Nanobody design against archaeal ribosomal protein uL29

The target is the large ribosomal subunit protein uL29 from Archaea.

Target sequence: MAKLKKNKIKEMSLDEKMKKLEEYKSELAYQRSLLATGNTTDSPGKIGSLKKTIARLKTFINLDLREEQYM

Starting nanobody, numbered sequentially along the chain: QVQLQESGGGLVQAGGSLRLTCALSERTSNVLKVGWFRQPPGKEREFVASLIWVTEAPHYTDSVKGRFTISRDNAENTLYLQMNSLKTEDTAVYYCAAVARLPSNPDERELYWGQGTQVTVSS

This is the structural model for those sequences.
């Protein structure tokens, strides 16, 4: 499973984190569409793993942007 | 450049509700944070609420927690402020704001403001 570990995410720039978040959100949407249309999914655990990685990315993006003092 | 236009202000009785809308007229791929500020009569502009664009994580000033909800529409580049249980002290001009990356230099930030919408809460 292609998980992004905490240490890998910490090394990424904000731009890289944001780009990766969009990629994983798109993949999650694709996997959900397979279930909704009755098509074969890759695996039962993939949606759960994608959700967890997305949540981890969101946590680090939030930290990056809250440390910026523009607003 | 990000252009912002507020609407939805008006006169409402204390205890009532009002929903402010902010239309972002440009592409939002560079937007990082959005928010609402207000300027009460005779006072300086003050923070109300903010939202991190891509994560939708909200933050509120203490005096509005539990009464106001900031949100956005994924499809229409629109920011909302739902204001419930309004009090006379909520009377102000409300401003929408956005922080964006500059297209020519993504390490730089620019703050954009709308023109404001008046909210008046009567007792």

All structures and binding outcomes here are computed predictions, and none has been checked by experiment.

1. Q: In the nanobody's CDR3, Arg101 forms a salt bridge with target Asp15, while Arg109 pairs with target Glu68 and rests against Tyr70. Val34 in CDR1 grazes target Met71. What does V34I+R101K+R109I do? A: It is predicted to impair binding severely, and no reliable pose emerges. Isoleucine cannot pair with a carboxylate, so losing the charge at 109 is one plausible cause.

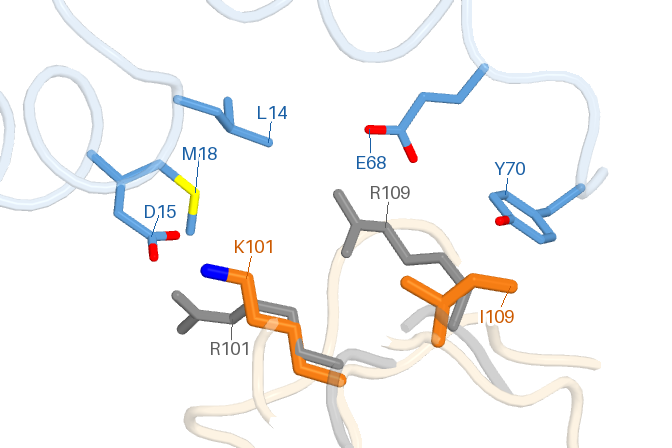
R109I and R101K near target Asp15, Glu68 and Tyr70, with old side chains gray, new ones orange and target residues blue. Here and below, any dashes link polar atoms that lie close in one sampled model; the text follows the consensus of the predictions, so the two can differ.

2. Q: What if the same three contact sites receive V34I+R101K+R109Y? A: Computed binding goes down. Lys101 keeps the bridge to target Asp15, but Tyr109 only brushes target Leu14 and Glu68, and binder Lys33 loses its hydrogen bond to the target's Met71 backbone. Only position 109 differs from the previous mutant, so tyrosine seems better tolerated there than isoleucine, though it supplies no charge either.

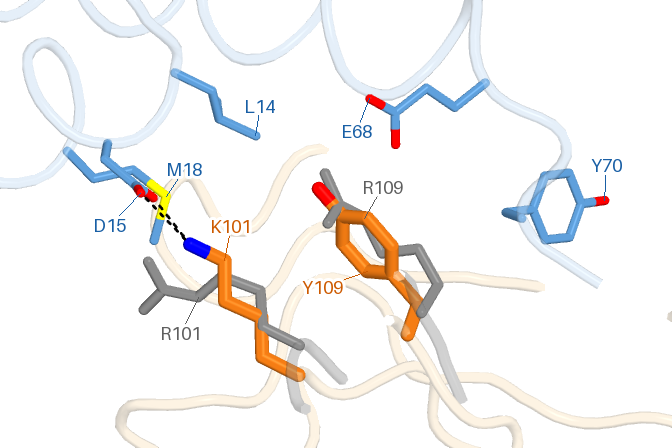
R109Y and R101K with target Leu14, Asp15, Glu68 and Tyr70.

3. Q: How does V34F+R109G fare, enlarging the residue beside target Met71 and removing the side chain paired with target Glu68? A: This is expected to hurt badly, leaving the nanobody without a dependable placement. Glycine gives up both charge and packing, and phenylalanine may crowd its neighbors.

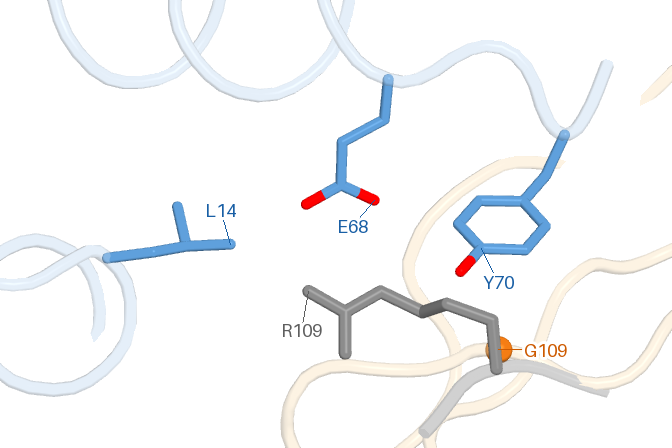
R109G with target Leu14, Glu68 and Tyr70.

4. Q: Ala97, at the base of CDR3, lightly touches target Met71. What follows from A97F+R109M, which also replaces the partner of target Glu68? A: The mutant is predicted to destabilize the complex greatly, and its pose is uncertain. Methionine is long and flexible like arginine but uncharged, and the added ring at 97 may also be at fault.

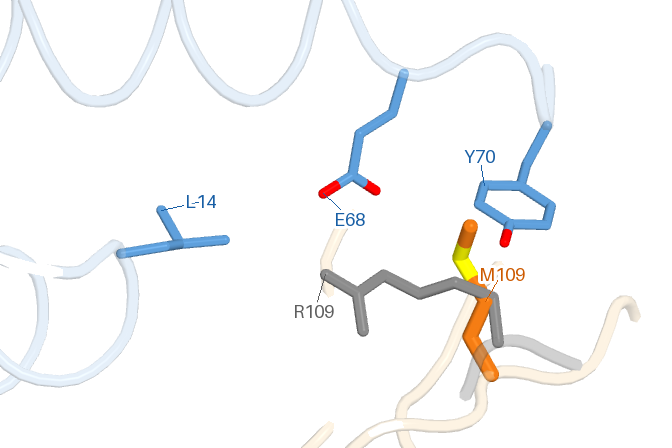
R109M beside target Leu14, Glu68 and Tyr70.

5. Q: Val54 in CDR2 sits against Leu21 on a target helix, and Arg101 pairs with target Asp15. What about V54F+R101K? A: Computed binding drops sharply, with no trustworthy pose. Lys101 could still reach Asp15 in the second mutant, so suspicion falls on the bulk of Phe54.

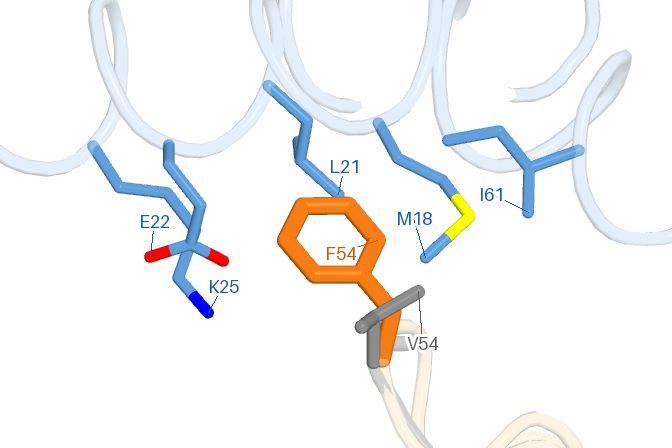
V54F among target Met18, Leu21, Glu22, Lys25 and Ile61.

6. Q: Lys33 in CDR1 hydrogen-bonds to the backbone of target Leu65 and Met71, and Ile52 in CDR2 lies against target Asn62 and Leu65. What comes of K33S+I52Q? A: A large loss of binding is predicted, and the model settles on no clear arrangement. Serine probably lacks lysine's reach, while glutamine brings a polar group to a largely greasy contact.

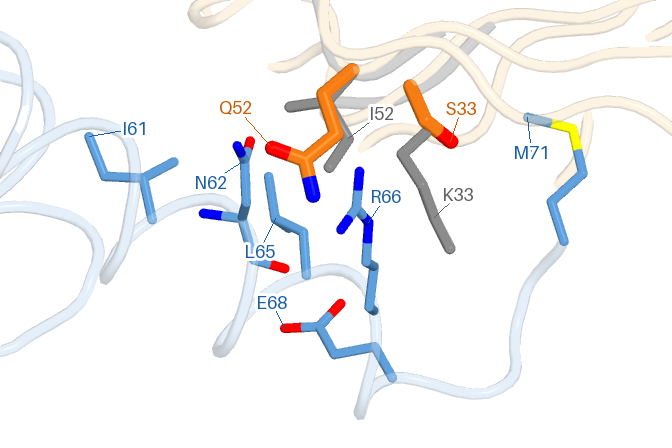
I52Q and K33S with target Asn62, Leu65 and Met71.

7. Q: Leu111 in CDR3 skims target Tyr70 and Met71. How does V54F+L111H do, again altering the contact with target Leu21? A: It is predicted to impair binding heavily and yields no convincing pose. Both mutants containing Phe54 behave this way, hinting at limited room against the helix, although neither tests it alone.

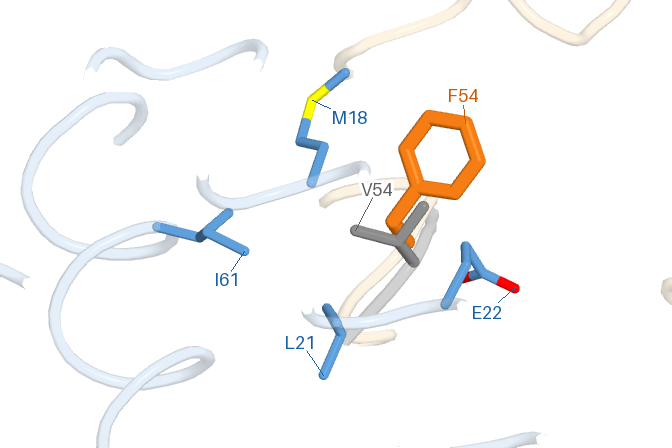
V54F near target Met18, Leu21, Glu22 and Ile61.

8. Q: Val99 in CDR3 nestles against Tyr70 and Met71 in the target's tail. What happens with V99K+R101L+R109K, which also changes the partners of target Asp15 and Glu68? A: The changes are expected to hurt. Lys99 and Lys109 both form salt bridges with Glu68, and Lys99 hydrogen-bonds to the Met71 backbone, but Leu101 hardly touches Asp15. Both positions 99 and 109 also stop packing against Tyr70, which now meets binder Phe47. A second charge at Glu68 apparently does not repay these losses.

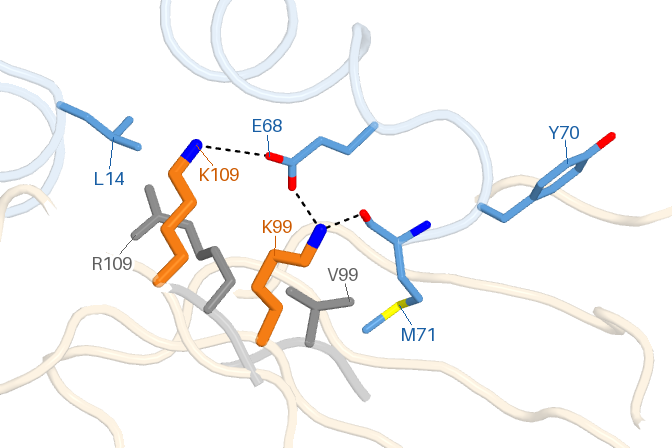
V99K and R109K with target Glu68, Tyr70 and Met71.

9. Q: The starting design is still the parent sequence. What does V99L+R101K+L111I do to its contacts with target Tyr70, Met71 and Asp15? A: It is predicted to improve binding and becomes the parent sequence. Leu99 reaches target Glu68 as well as Tyr70 and Met71, Lys101 retains the Asp15 bridge, and Ile111 remains a light contact. Binder Val54 also picks up target Ile61. Fuller packing at 99 is a likely contributor, though the changes are not separated.

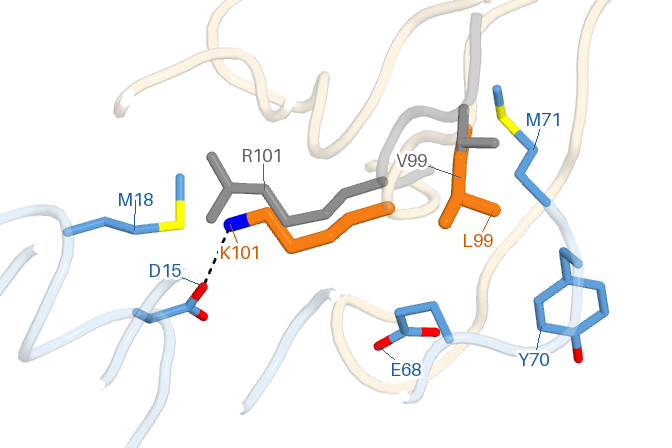
V99L and R101K with target Asp15, Glu68, Tyr70 and Met71.

10. Q: Leu99 now lies across target Glu68, Tyr70 and Met71, with Val34 and Ile111 at the edge of that tail. What is the effect of V34A+L99Y+I111L? A: Computed binding falls steeply, and no reliable pose remains. Position 34 usually points into a nanobody's core, so alanine might weaken the support for CDR1, but there are no contacts to confirm a cause.

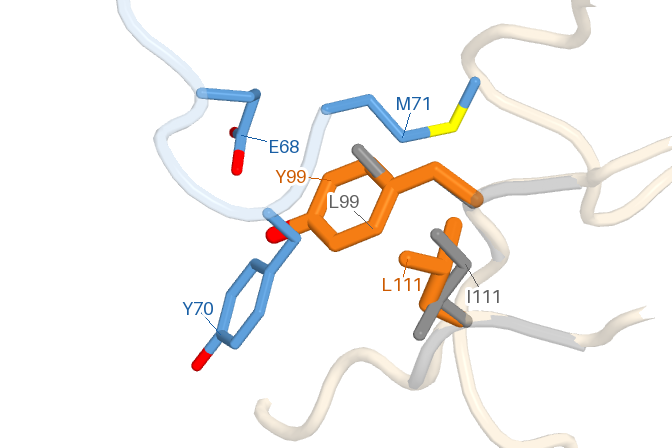
L99Y and I111L beside target Glu68, Tyr70 and Met71.

11. Q: Ser29 in CDR1 has no regular contact with the target. What about S29D+L99Y+I111L, with the same two changes facing the tail? A: This is predicted to destabilize the complex severely, again without a credible pose. The shared pair may be unfavorable in this parent sequence, or Asp29 and Ala34 may each do their own harm.

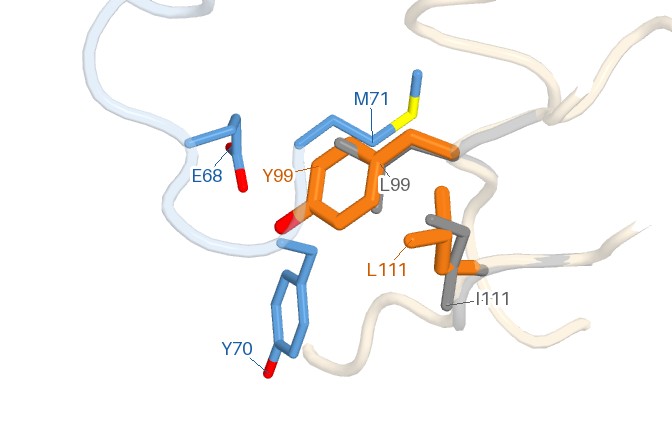
L99Y and I111L with target Glu68, Tyr70 and Met71.

12. Q: In CDR1, Leu32 packs against target Met18 and Leu65, Lys33 bonds to the target backbone at Leu65 and Met71, and Val34 grazes Met71. How does L32M+K33E+V34H fare? A: It is expected to hurt greatly, and the nanobody's position becomes uncertain. Glutamate cannot donate hydrogen bonds to backbone carbonyls and may repel target Glu68, making it a natural suspect among the three.

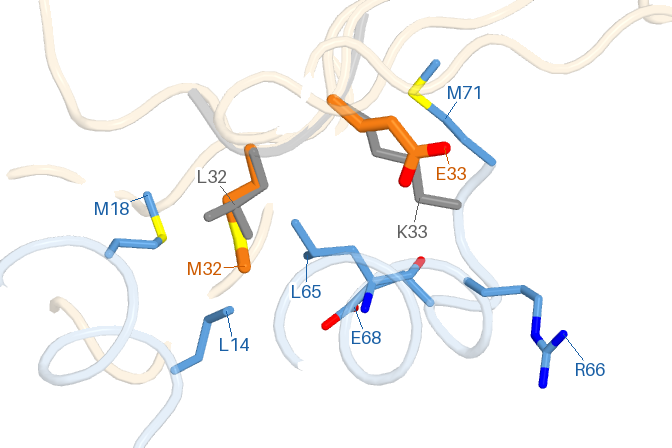
K33E and L32M with target Met18, Leu65, Glu68 and Met71.

13. Q: Asn30 in CDR1 makes no lasting target contact, while Leu99 covers target Glu68, Tyr70 and Met71. What does N30I+L99Y bring? A: Computed binding goes up, and both changes join the parent sequence. Tyr99 packs against Glu68 and Tyr70 and hydrogen-bonds to Glu68, while Ile30 brushes target Met18. Binder Lys33 shifts a backbone bond from Met71 to Tyr70, and binder Ser50 takes up the Met71 backbone. Tyrosine may suit the tail by offering both a ring and a hydroxyl, and it evidently is not harmful in every setting.

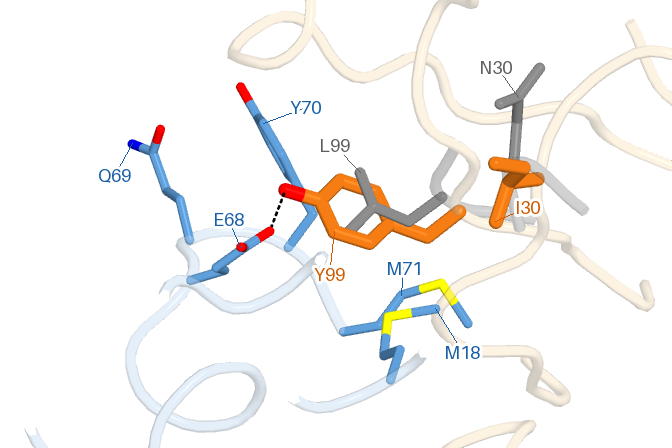
L99Y and N30I with target Met18, Glu68, Tyr70 and Met71.

14. Q: Ile30, Leu32 and Ile52 together meet target Met18, Asn62 and Leu65. What follows from I30V+L32P+I52T? A: The mutant is predicted to impair binding drastically, with no dependable pose. All three side chains shrink, probably thinning the nonpolar cover on the helices, and proline may also distort CDR1.

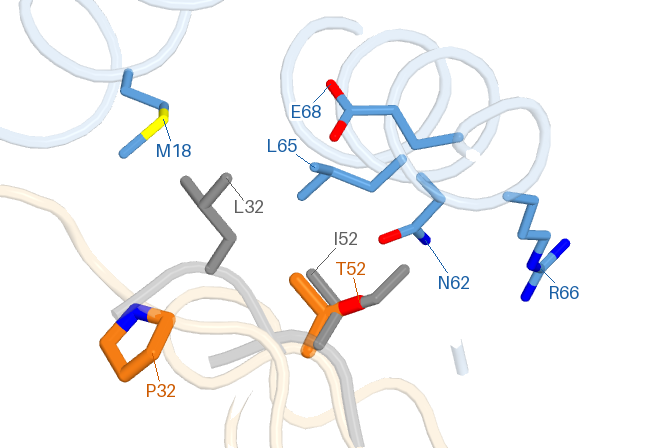
I52T and L32P near target Met18, Asn62 and Leu65.

15. Q: Pro103 in CDR3 stays clear of the target, and Ile111 now rests on target Tyr70. What does P103T+I111L do? A: A steep fall in binding is predicted, and no convincing arrangement is found. The contacts offer little explanation, though proline may help hold CDR3 in shape.

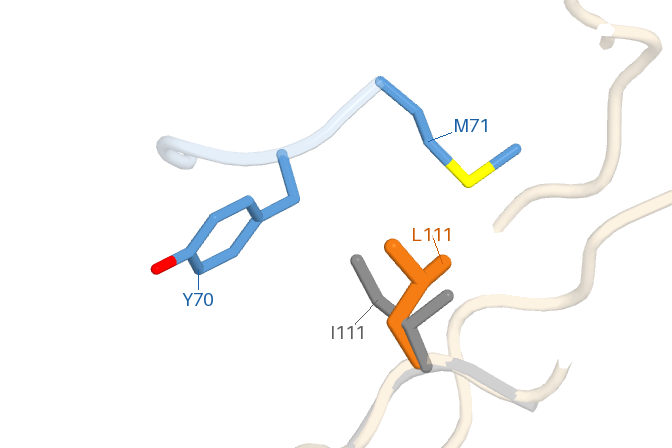
I111L beside target Tyr70 and Met71.

16. Q: Lys33 bonds to the backbone of target Leu65 and Tyr70, Tyr99 engages target Glu68 and Tyr70, and Leu102 in CDR3 has no stable target contact. What about K33A+Y99N+L102G? A: This is predicted to destabilize the complex strongly. Ala33 and Asn99 pack only against target Met71, binder Ser50 loses its backbone bond, and binder Ile111 leaves Tyr70. The shorter side chains seem unable to hold the tail in place.

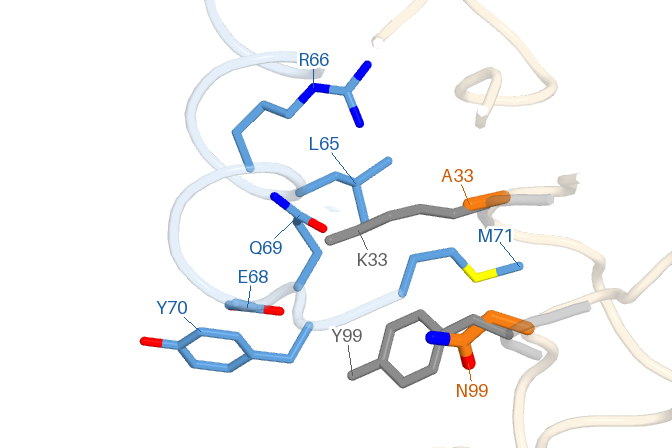
K33A and Y99N with target Leu65, Glu68, Tyr70 and Met71.

17. Q: Glu110 in CDR3 has no consistent target contact, and neighboring Ile111 lies against target Tyr70. How does E110V+I111L fare? A: It is expected to help and becomes the parent sequence. Leu111 keeps the Tyr70 contact, Val110 stays off the target, and binder Ser50 gains packing against target Met71. Removing a negative charge near the acidic tail might contribute, but the contacts say little. Leu111 is workable here, which points toward Thr103 as the trouble in mutant 15.

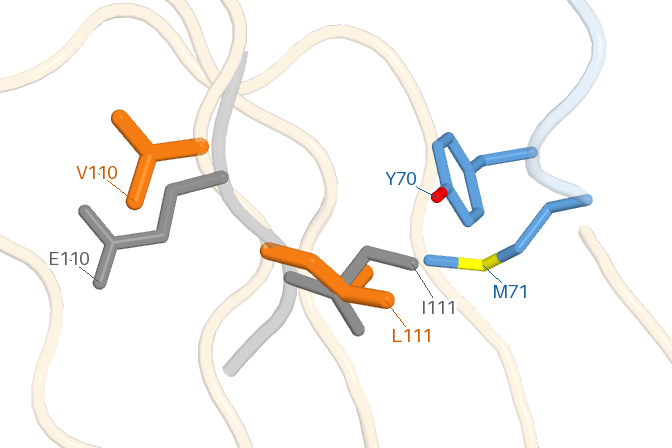
I111L and E110V with target Tyr70 and Met71.

18. Q: Leu32 spans target Met18 and Leu65, while Tyr99 hydrogen-bonds to target Glu68 and packs along the tail. What comes of L32V+Y99L? A: Computed binding goes down a long way. Val32 keeps Leu65 but loses Met18. Leu99 touches Tyr70 and Met71 but not Glu68, and binder Ser50 loses its backbone bond. Leu99 served an earlier parent sequence, so the size of the drop may owe something to the shorter residue at 32.

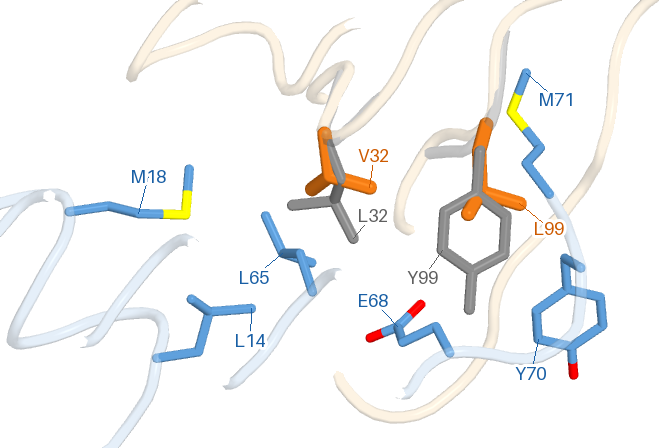
Y99L and L32V with target Met18, Leu65, Glu68, Tyr70 and Met71.

19. Q: Ala98 in CDR3 just reaches target Met71, next to Tyr99 and its bond to target Glu68. What does A98M+Y99H do? A: It is predicted to impair binding substantially. His99 packs against Glu68 and Tyr70 without the hydrogen bond, Met98 makes no steady contact, and binder Ser50 lets go of Met71. Histidine may be too short to replace tyrosine, or methionine may displace the loop.

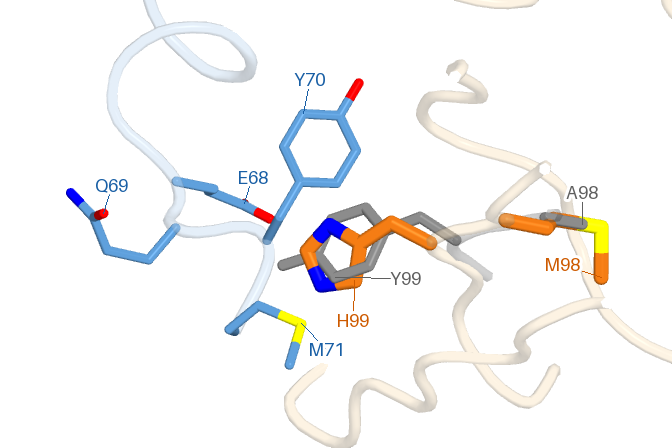
Y99H and A98M with target Glu68, Tyr70 and Met71.

The best design overall is mutant 17, with a confidently modelled interface and far better predicted binding than the start. It carries N30I+V99Y+R101K+E110V, with position 111 back at leucine.

Final sequence: QVQLQESGGGLVQAGGSLRLTCALSERTSIVLKVGWFRQPPGKEREFVASLIWVTEAPHYTDSVKGRFTISRDNAENTLYLQMNSLKTEDTAVYYCAAYAKLPSNPDERVLYWGQGTQVTVSS

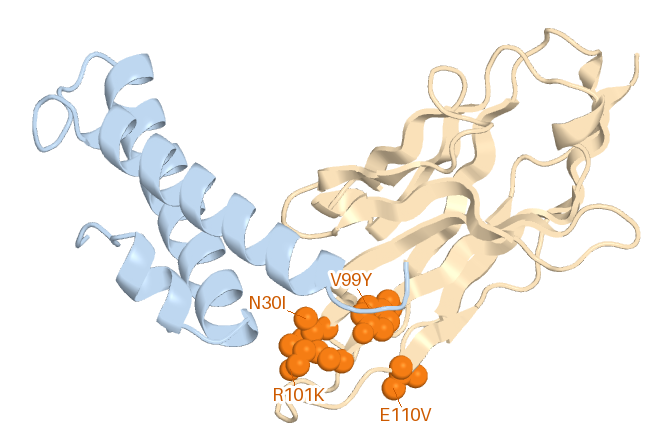
The whole final complex, with the target pale blue, the binder pale orange and side chains that differ from the start as orange spheres.

On the target's helices, the predictions favor medium-sized nonpolar side chains. Binder Leu32, Ile52 and Val54 cover target Met18, Leu21 and Leu65, while binder Thr55 packs against target Lys58 and Ile61 and hydrogen-bonds to Asn62.

At the target's tail, they favor packing combined with hydrogen bonds. Binder Lys33 reaches the backbone of Leu65, Glu68 and Tyr70, and Ser50 that of Met71. Binder Tyr99 bonds to Glu68 and lies along Tyr70 and Met71, flanked by Phe37 on Met71 and Leu111 on Tyr70. Positive charges complete the interface: lysine or arginine at 101 for target Asp15, and arginine at 109 for target Glu68.

The predictions argue against removing either charge, shortening or reversing the charge of Lys33, shrinking Leu32, making position 52 polar, putting phenylalanine at 54 or replacing Tyr99 with something smaller. Every mutant altering Val34 also does worse. Since all changes come in groups, these cautions are inferences about individual residues.